# Mutating a nanobody against a Pcc1-like subunit

The starting design is a nanobody that sets all three of its CDR loops against the KEOPS complex Pcc1-like subunit from Pyrobaculum.

Starting design: EVQLVESGGGLVQAGGSLRLFCAASGFIFSNYAMAWLRQAPGKRREWVALIKSSGSTKYAKSVKDRFTISRDNAKNTVSLQMNSLKPEDTAIYFCAKRMHFGPDDAFSWGQGTQVTVSS

Target: MRELRSKIETPFDCKYINAVKPDDVDLPEGMEIAHQCVEGRWQIHITYKIKRPEDLLTLKNTIDEIIRALQVIERSIPQ

Co-folded model of the target and the binder:
């Protein structure tokens, strides 16, 4: 069993945390996603315990979901 | 590639029943909450029923006690038993996978199956 830890330091203000913070969390066993506000900047922390090789597919899909959500937020910000 | 394929739709008289099926592939099915969404003509897609990875369920008020969602993690399938159908239930029904990140209504859904309830 391996534990992977990842930190995504986003360029976005902490106010965007509420856009993606679910009220009813249903994450697989061994996965944690935490949001932090550090000096006004939003950070995303992911921990996932990989028990079997196929668990990497779930991690990959979750990371893809995060990237997609950040892209949506980026496109919604006025330039 | 995530694939969600719905079946079991059709034409049914009010008061009747239908059972919808969904075959899922391309992801670890047991790691995800699954749902049924529906979209009636001229309306927005709405959530109908949800089943968590744990097996616990939630229903929209309009279908509570008439619809039952179930899942089979061994077969990667989701079902929706629809009883006491009303004309208002006429819609395209979508099998959906809930995302692990995003707002509560973040889903990926299939092509849908038509349910038509005649009066």
């Amino acid at each position: 069993m391996r534990e992977l830890r990842s930190k995504i330091e986003t360029p976005f203000d902490c106010k965007y945390i509420n856009a993606v913070k679910p009220d009813d969390v249903d994450l697989p066993e061994g996965m944690e996603i935490a949001h932090q506000c550090v000096e006004g900047r939003w950070q995303i922390h992911i921990t996932y315990k990989i028990k079997r090789p196929e668990d990497l597919l779930t991690l990959k899909n979750t990371i893809d979901e995060i990237i997609r959500a950040l892209q949506v937020i980026e496109r919604s910000i006025p330039q | 590639e995530v694939q969600l394929v719905e079946s079991g739709g059709g034409l049914v008289q009010a008061g009747g029943s239908l059972r919808l099926f969904c075959a899922a592939s391309g992801f670890i099915f047991s790691n995800y909450a699954m749902a049924w969404l529906r979209q009636a003509p001229g309306k927005r897609r709405e959530w109908v029923a949800l089943i968590k990875s744990s097996g616990s369920t939630k229903y929209a008020k309009s279908v509570k006690d008439r619809f039952t969602i179930s899942r089979d993690n061994a077969k990667n399938t989701v079902s929706l038993q629809m009883n006491s159908l009303k004309p208002e239930d006429t819609a395209i029904y979508f099998c959906a996978k809930r995302m692990h990140f995003g707002p509560d209504d973040a889903f990926s859904w299939g092509q849908g199956t038509q349910v038509t309830v005649s009066s």

Numbering runs sequentially along each chain, without an antibody scheme. CDR1 rests on the target's helix near Glu54 and Thr58, while CDR2 meets an acidic loop carrying Asp24 and Asp26. CDR3 reaches between the target's helices and strands and makes polar contacts with its Glu65.

The structures and outcomes are computed rather than measured, so every effect on binding is a prediction. Each candidate is made from the running best, and its mutations carry forward only if it ranks better.

## F101L

The binder's Phe101 sits in a largely hydrophobic target pocket lined by Val20, Ile33, His35, Ile44, Glu65, Ile66 and Ala69. How does leucine fare there?

It ranks far worse. No reliable pose emerges, but leucine is probably too small to fill the space the ring occupies.

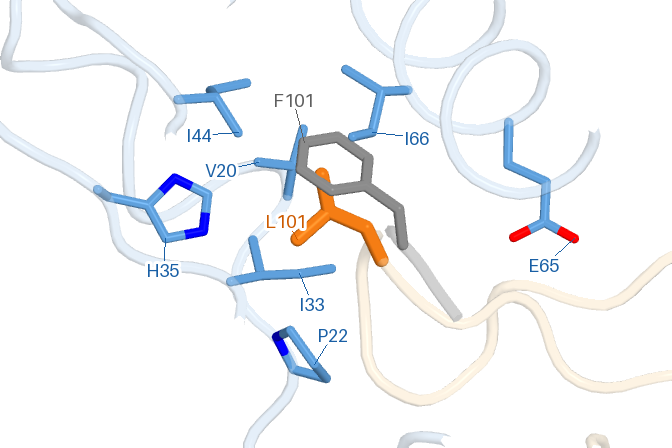
F101L, with the old side chain gray, the new one orange, and target residues including Val20, Ile33 and Ile66 blue. In every panel, a dashed line is a polar contact in that particular model; a bond that most other predictions lack is treated as absent in the text.

## A33E

In CDR1, Ala33 grazes the target's Asp26. What does glutamate do here?

The ranking is about the same. Glu33 also only grazes Asp26. The binder's Gly26 gains a backbone hydrogen bond to target Asn61, while its Lys58 and Arg98 lose their bonds to Asp24, so gains and losses may cancel.

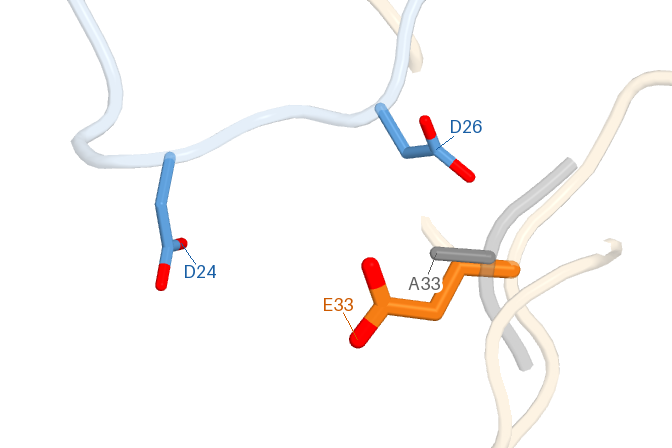
A33E beside target Asp24 and Asp26.

## I28N

The binder's Ile28 rests against Glu54 on the target's helix. What follows from a polar asparagine?

Predicted binding hardly changes. Asn28 skims target Glu54, Asp55, Leu57 and Thr58, and the binder's Tyr32 leaves Thr58. Isoleucine apparently contributes little here.

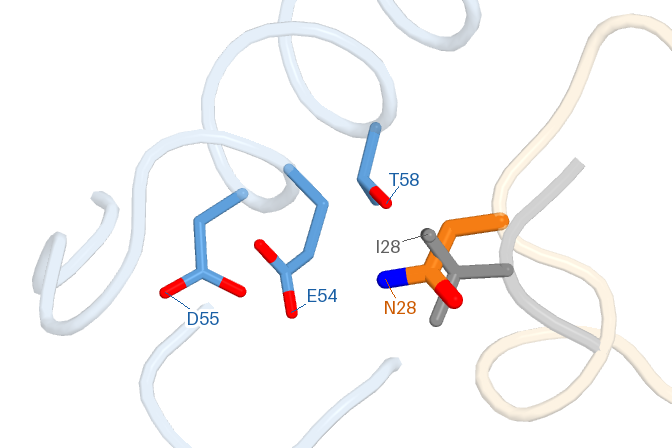
I28N with target Glu54, Asp55 and Thr58.

## F101I

Besides occupying the pocket, the binder's Phe101 hydrogen-bonds through its backbone to target Glu65. How does isoleucine compare?

This candidate is expected to be a weaker binder. Its placement is uncertain, but as with leucine, a branched hydrophobic chain seems a poor substitute for a broad, flat ring.

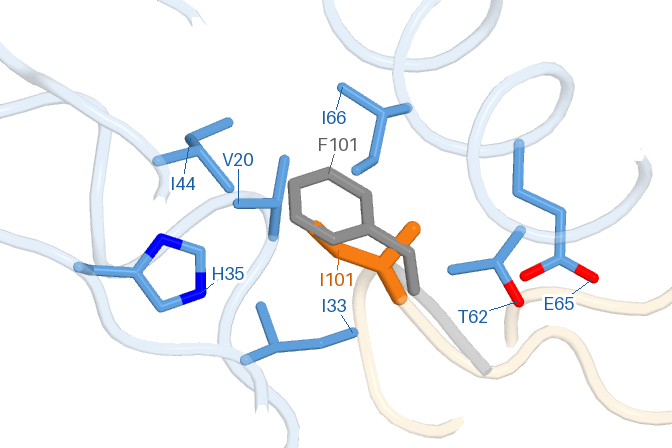
F101I among target residues including Val20, His35, Ile44 and Ile66.

## P103L

Pro103 in CDR3 makes only glancing contact with target Ala19 and Val20. What happens with leucine?

The candidate ranks better and becomes the running best. Leu103 lies against Ala19, Val72 and Ile73 on the target's helices. Covering this hydrophobic patch likely outweighs any cost of the binder's Asp104 leaving target Pro22 and Asp23, a shift that removes a hydrogen bond but also separates like charges.

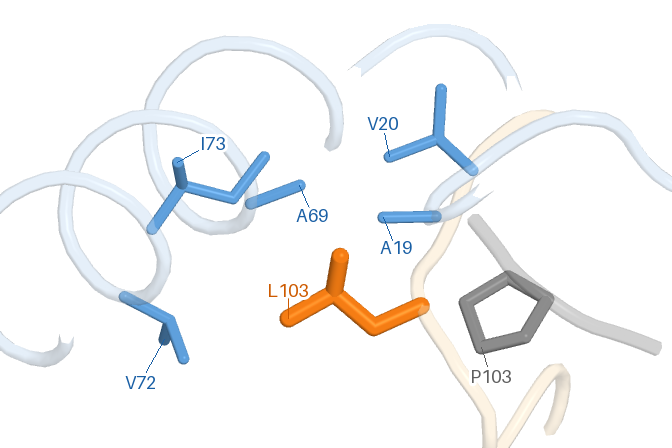
P103L with target Ala19, Val20, Ala69, Val72 and Ile73.

## G102Q

The binder's Gly102 brushes target Ala19 and Val20. What is the effect of adding a glutamine side chain?

A much weaker binder is expected, even though Gln102 forms a backbone-to-backbone hydrogen bond with target Lys21. The loop may need glycine's small size or flexibility between Phe101 and Leu103, although the contacts do not show this.

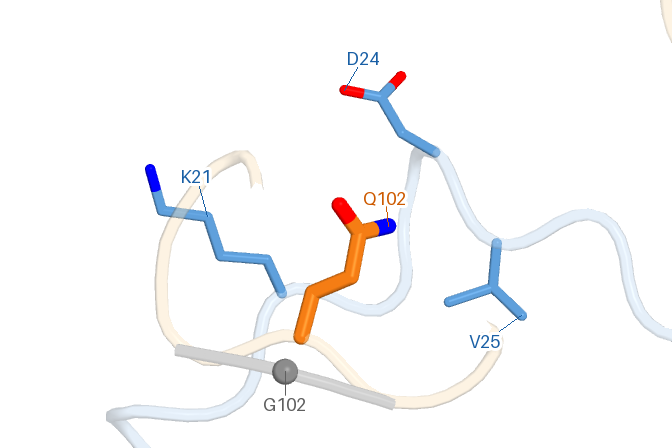
G102Q near target Lys21, Asp24 and Val25.

## I28Y

In the running best, Ile28 touches target Glu54 and Leu57. How does tyrosine do?

It ranks better, and I28Y joins P103L in the running best. Tyr28 lies against target Arg52 and Glu54, and the binder's Asn31 gains a hydrogen bond to Asp55. The ring plausibly gives those long, charged side chains a broad surface to rest on.

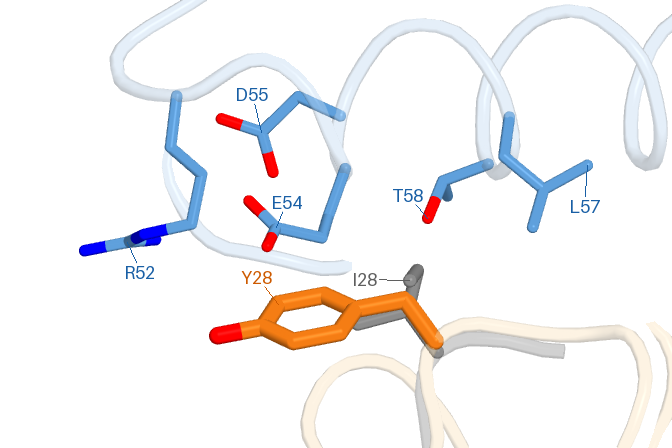
I28Y with target Arg52, Glu54, Asp55, Leu57 and Thr58.

## Y28L

The binder's Tyr28 now spans target Arg52 and Glu54. What if leucine takes its place?

The candidate ranks worse. Leu28 keeps Glu54 but misses Arg52, and the bond from binder Asn31 to target Asp55 disappears. Hydrophobicity alone seems insufficient without the ring's reach.

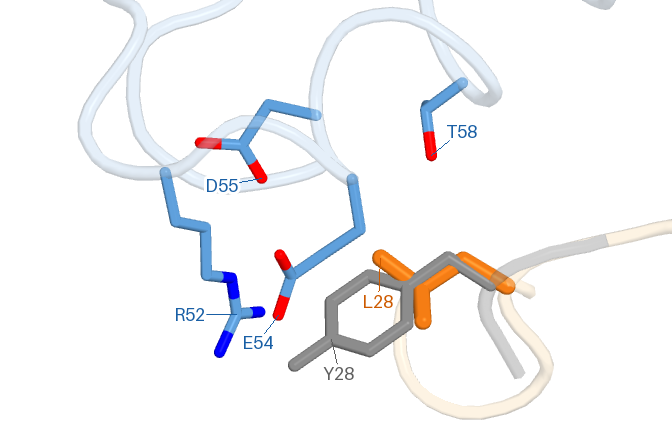
Y28L beside target Arg52, Glu54, Asp55 and Thr58.

## F27H

Phe27 in CDR1 has only faint contact with target Leu57 and Asn61. Where does histidine rank?

It ranks far worse. His27 skims target Glu54 and Leu57, while neighboring Tyr28 moves from Arg52 and Glu54 to Leu57, Thr58 and Asn61. This suggests that Phe27 helps hold CDR1 in position despite touching the target so lightly.

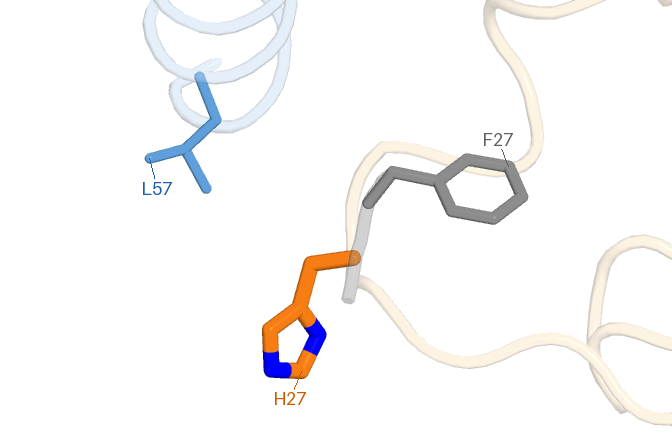
F27H near target Leu57, with the old binder laid onto the new pose.

## Y28R

The binder's Tyr28 touches both a positive target residue, Arg52, and a negative one, Glu54. What does arginine bring?

The result is expected to be a weaker binder. Arg28 keeps Glu54 and forms a salt bridge with target Asp55, but it sits close to Arg52, and binder Asn31 loses its bond to Asp55. Repulsion and the missing ring may outweigh the new pairing.

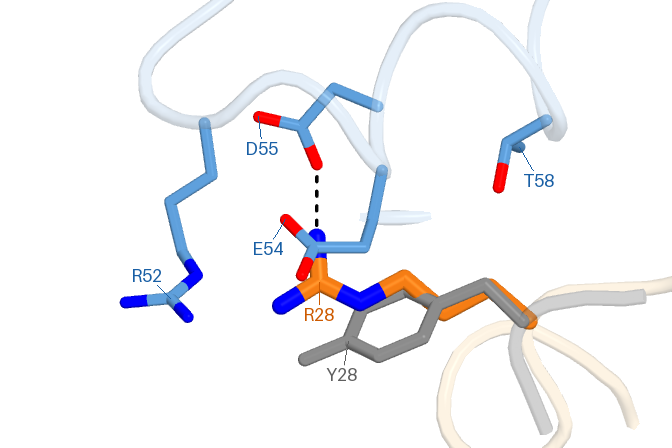
Y28R among target Arg52, Glu54, Asp55 and Thr58.

## N31I/H100L

The binder's Asn31 hydrogen-bonds to target Tyr48, Asp55 and Thr58, while its His100 bonds to Thr62 and touches Leu27 and Pro28. How do hydrophobic replacements fare?

Together they rank far worse. Ile31 contacts target Pro28 and Thr58, and Leu100 contacts Pro28 and Met31, but the side-chain hydrogen bonds are gone. That loss is the likely cause, though neither mutation can be blamed separately.

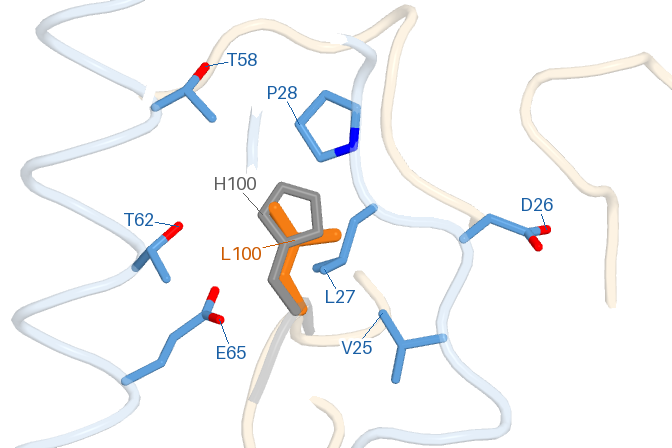
H100L with target residues including Leu27, Pro28, Thr62 and Glu65.

## K52D

Lys52 in CDR2 leans on the target's Asp26. What does reversing its charge do?

The ranking is essentially unchanged. Asp52 puts a negative charge near Asp26 with no evident penalty, perhaps because water screens the pair.

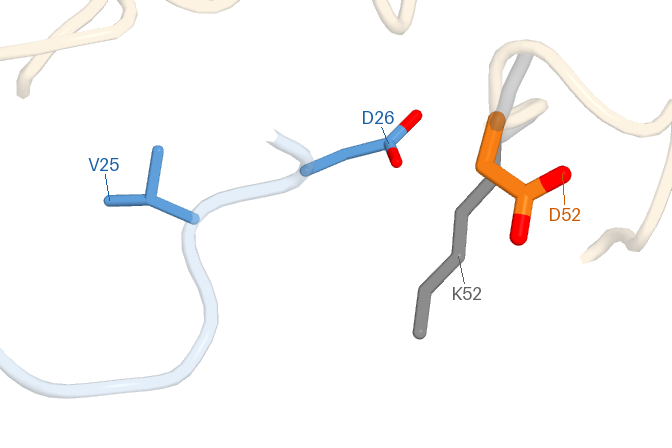
K52D beside target Val25 and Asp26.

## F101H

The target pocket around the binder's Phe101 now also includes Trp42. How does histidine's ring compare?

This candidate is expected to be a far weaker binder. His101 retains only target Glu65 and Ile66, and binder Leu103 trades Val72 and Ile73 for Trp42. A smaller, polar ring probably suits the oily pocket poorly.

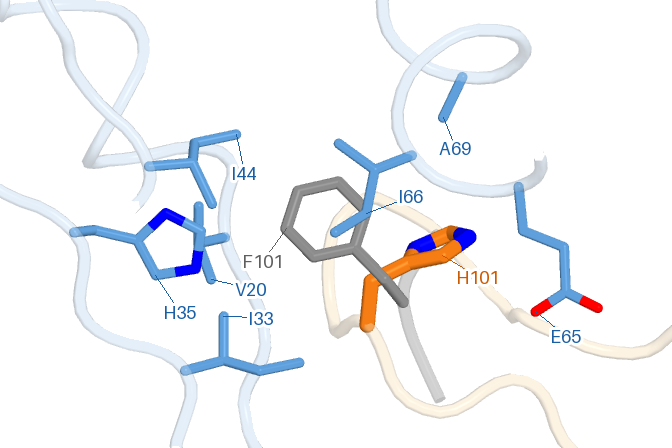
F101H among target residues including Ile33, Ile44, Glu65 and Ile66.

## R98F/F101R

In CDR3, Arg98 grazes target Val25 and Phe101 fills the pocket. What if they exchange side chains?

The exchange ranks far worse and yields no dependable pose. Burying a charge in the pocket would plausibly be costly, but losing Arg98 may contribute too.

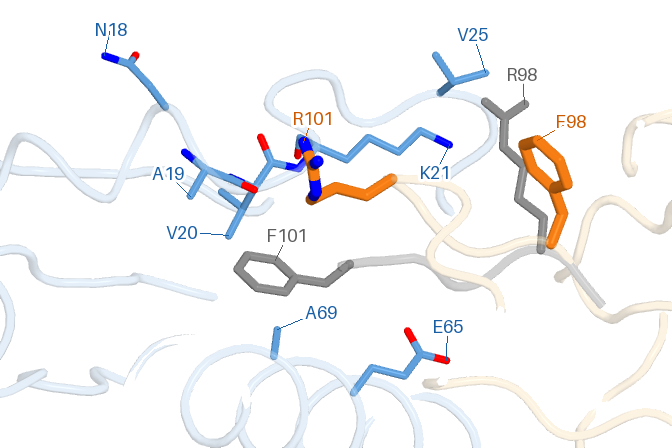
R98F/F101R laid onto the earlier design's pose, with target residues including Val20, Val25 and Glu65.

## M99F

The binder's Met99 lies against target Glu65. How does phenylalanine fare?

It ranks worse, although Phe99 keeps Glu65 and also reaches target Arg68. The contacts do not explain the drop; a rigid ring may fit awkwardly on this charged stretch of helix.

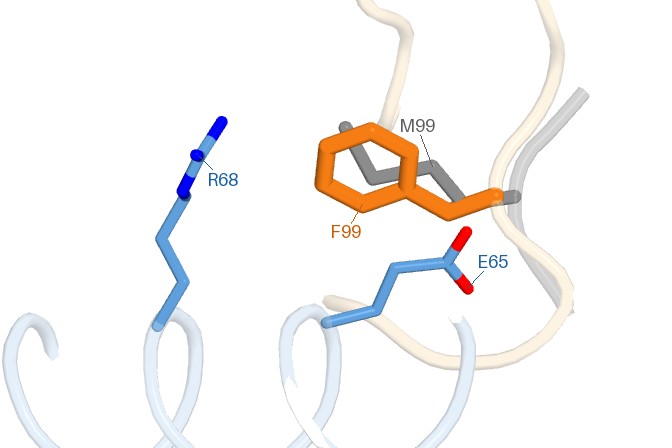
M99F with target Glu65 and Arg68.

## R98T

The binder's Arg98 only brushes target Val25. What happens when it becomes threonine?

Predicted binding is much weaker. Thr98 makes no consistent contact with the target, but so small a loss hardly explains the result. Arginine may support CDR3's shape or complement the nearby acidic target loop.

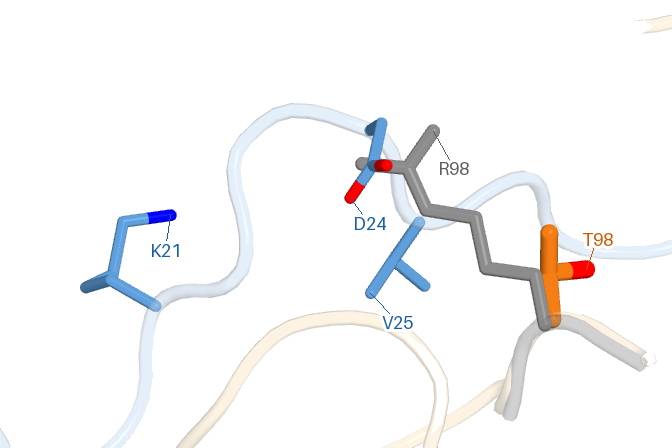
R98T near target Lys21, Asp24 and Val25.

## A33G

In the running best, Ala33 rests on target Asp26. What comes of removing its methyl group?

The two designs rank about level. Gly33 makes a backbone hydrogen bond to Asp26, which may compensate for the lost packing.

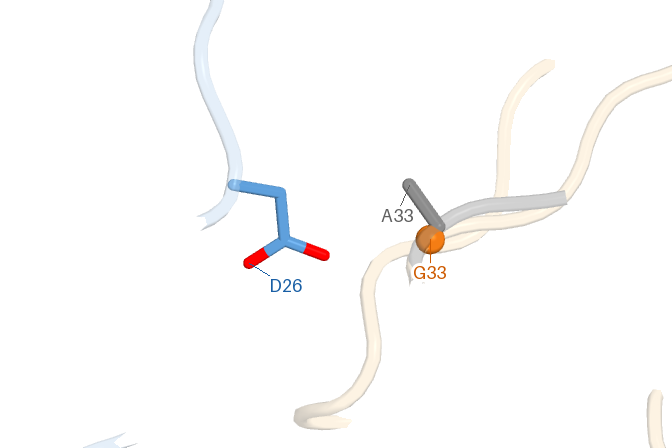
A33G beside target Asp26.

## Y28N

The binder's Tyr28 lies across target Arg52 and Glu54. How does asparagine compare with it?

The candidate ranks far worse. Asn28 holds only Glu54, and the binder's Asn31, Tyr32 and Phe101 lose contacts with target Asp55, Thr58 and Trp42, respectively. Asparagine can match isoleucine in the starting design, but here it presumably forfeits what tyrosine adds.

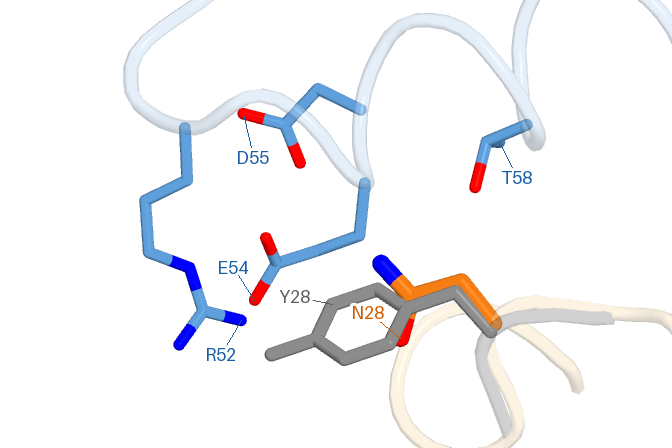
Y28N with target Arg52, Glu54, Asp55 and Thr58.

## S54K/M99D

Ser54 in CDR2 has no consistent target contact, and Met99 in CDR3 touches target Glu65. What do lysine and aspartate do in their places?

The pair ranks better and becomes the running best. Lys54 finds no steady partner, and Asp99 lies against Glu65 despite their like charges. The binder's Tyr32 leaves target Thr58 to hydrogen-bond with Glu65, while Phe101 loses its backbone bond to that residue. These contacts do not clearly explain the gain, and neither mutation can be credited alone.

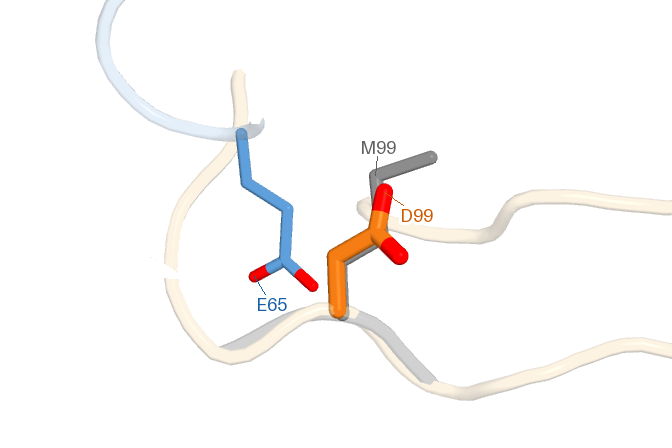
M99D beside target Glu65.

## I28Y/S54K/M99D/P103L

The overall best design carries these four mutations. It ranks far better than the start, and its interface is modeled with confidence.

Final design: EVQLVESGGGLVQAGGSLRLFCAASGFYFSNYAMAWLRQAPGKRREWVALIKSKGSTKYAKSVKDRFTISRDNAKNTVSLQMNSLKPEDTAIYFCAKRDHFGLDDAFSWGQGTQVTVSS

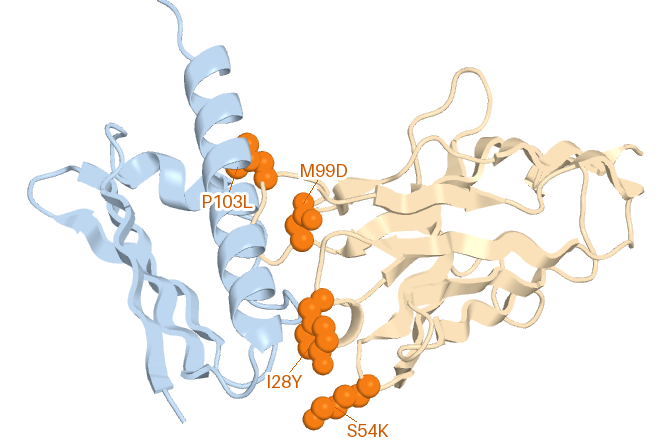
The whole final complex, with the target pale blue, the binder pale orange and the side chains that differ from the start as orange spheres.

## What this target wants from a binder

The predictions favor a hydrophobic anchor in CDR3: phenylalanine at 101 in the target's pocket, glycine at 102, and leucine at 103 over the target's Ala19, Val72 and Ile73. In CDR1 they favor tyrosine at 28, spanning target Arg52 and Glu54. Polar contacts accompany this packing, with the binder's Asn31 and His100 supplying hydrogen bonds and its Lys97 pairing with target Glu65. The binder's Lys54 and Asp99 are supported only as a pair.

The predictions argue against smaller or polar side chains at binder position 101, glutamine at 102, phenylalanine at 99, and making 31 and 100 hydrophobic together. They also favor keeping the binder's Phe27 and Arg98, whose light contacts understate their apparent importance. Binder positions 33 and 52, which face the target's Asp26, tolerate the mutations tried but gain nothing from them.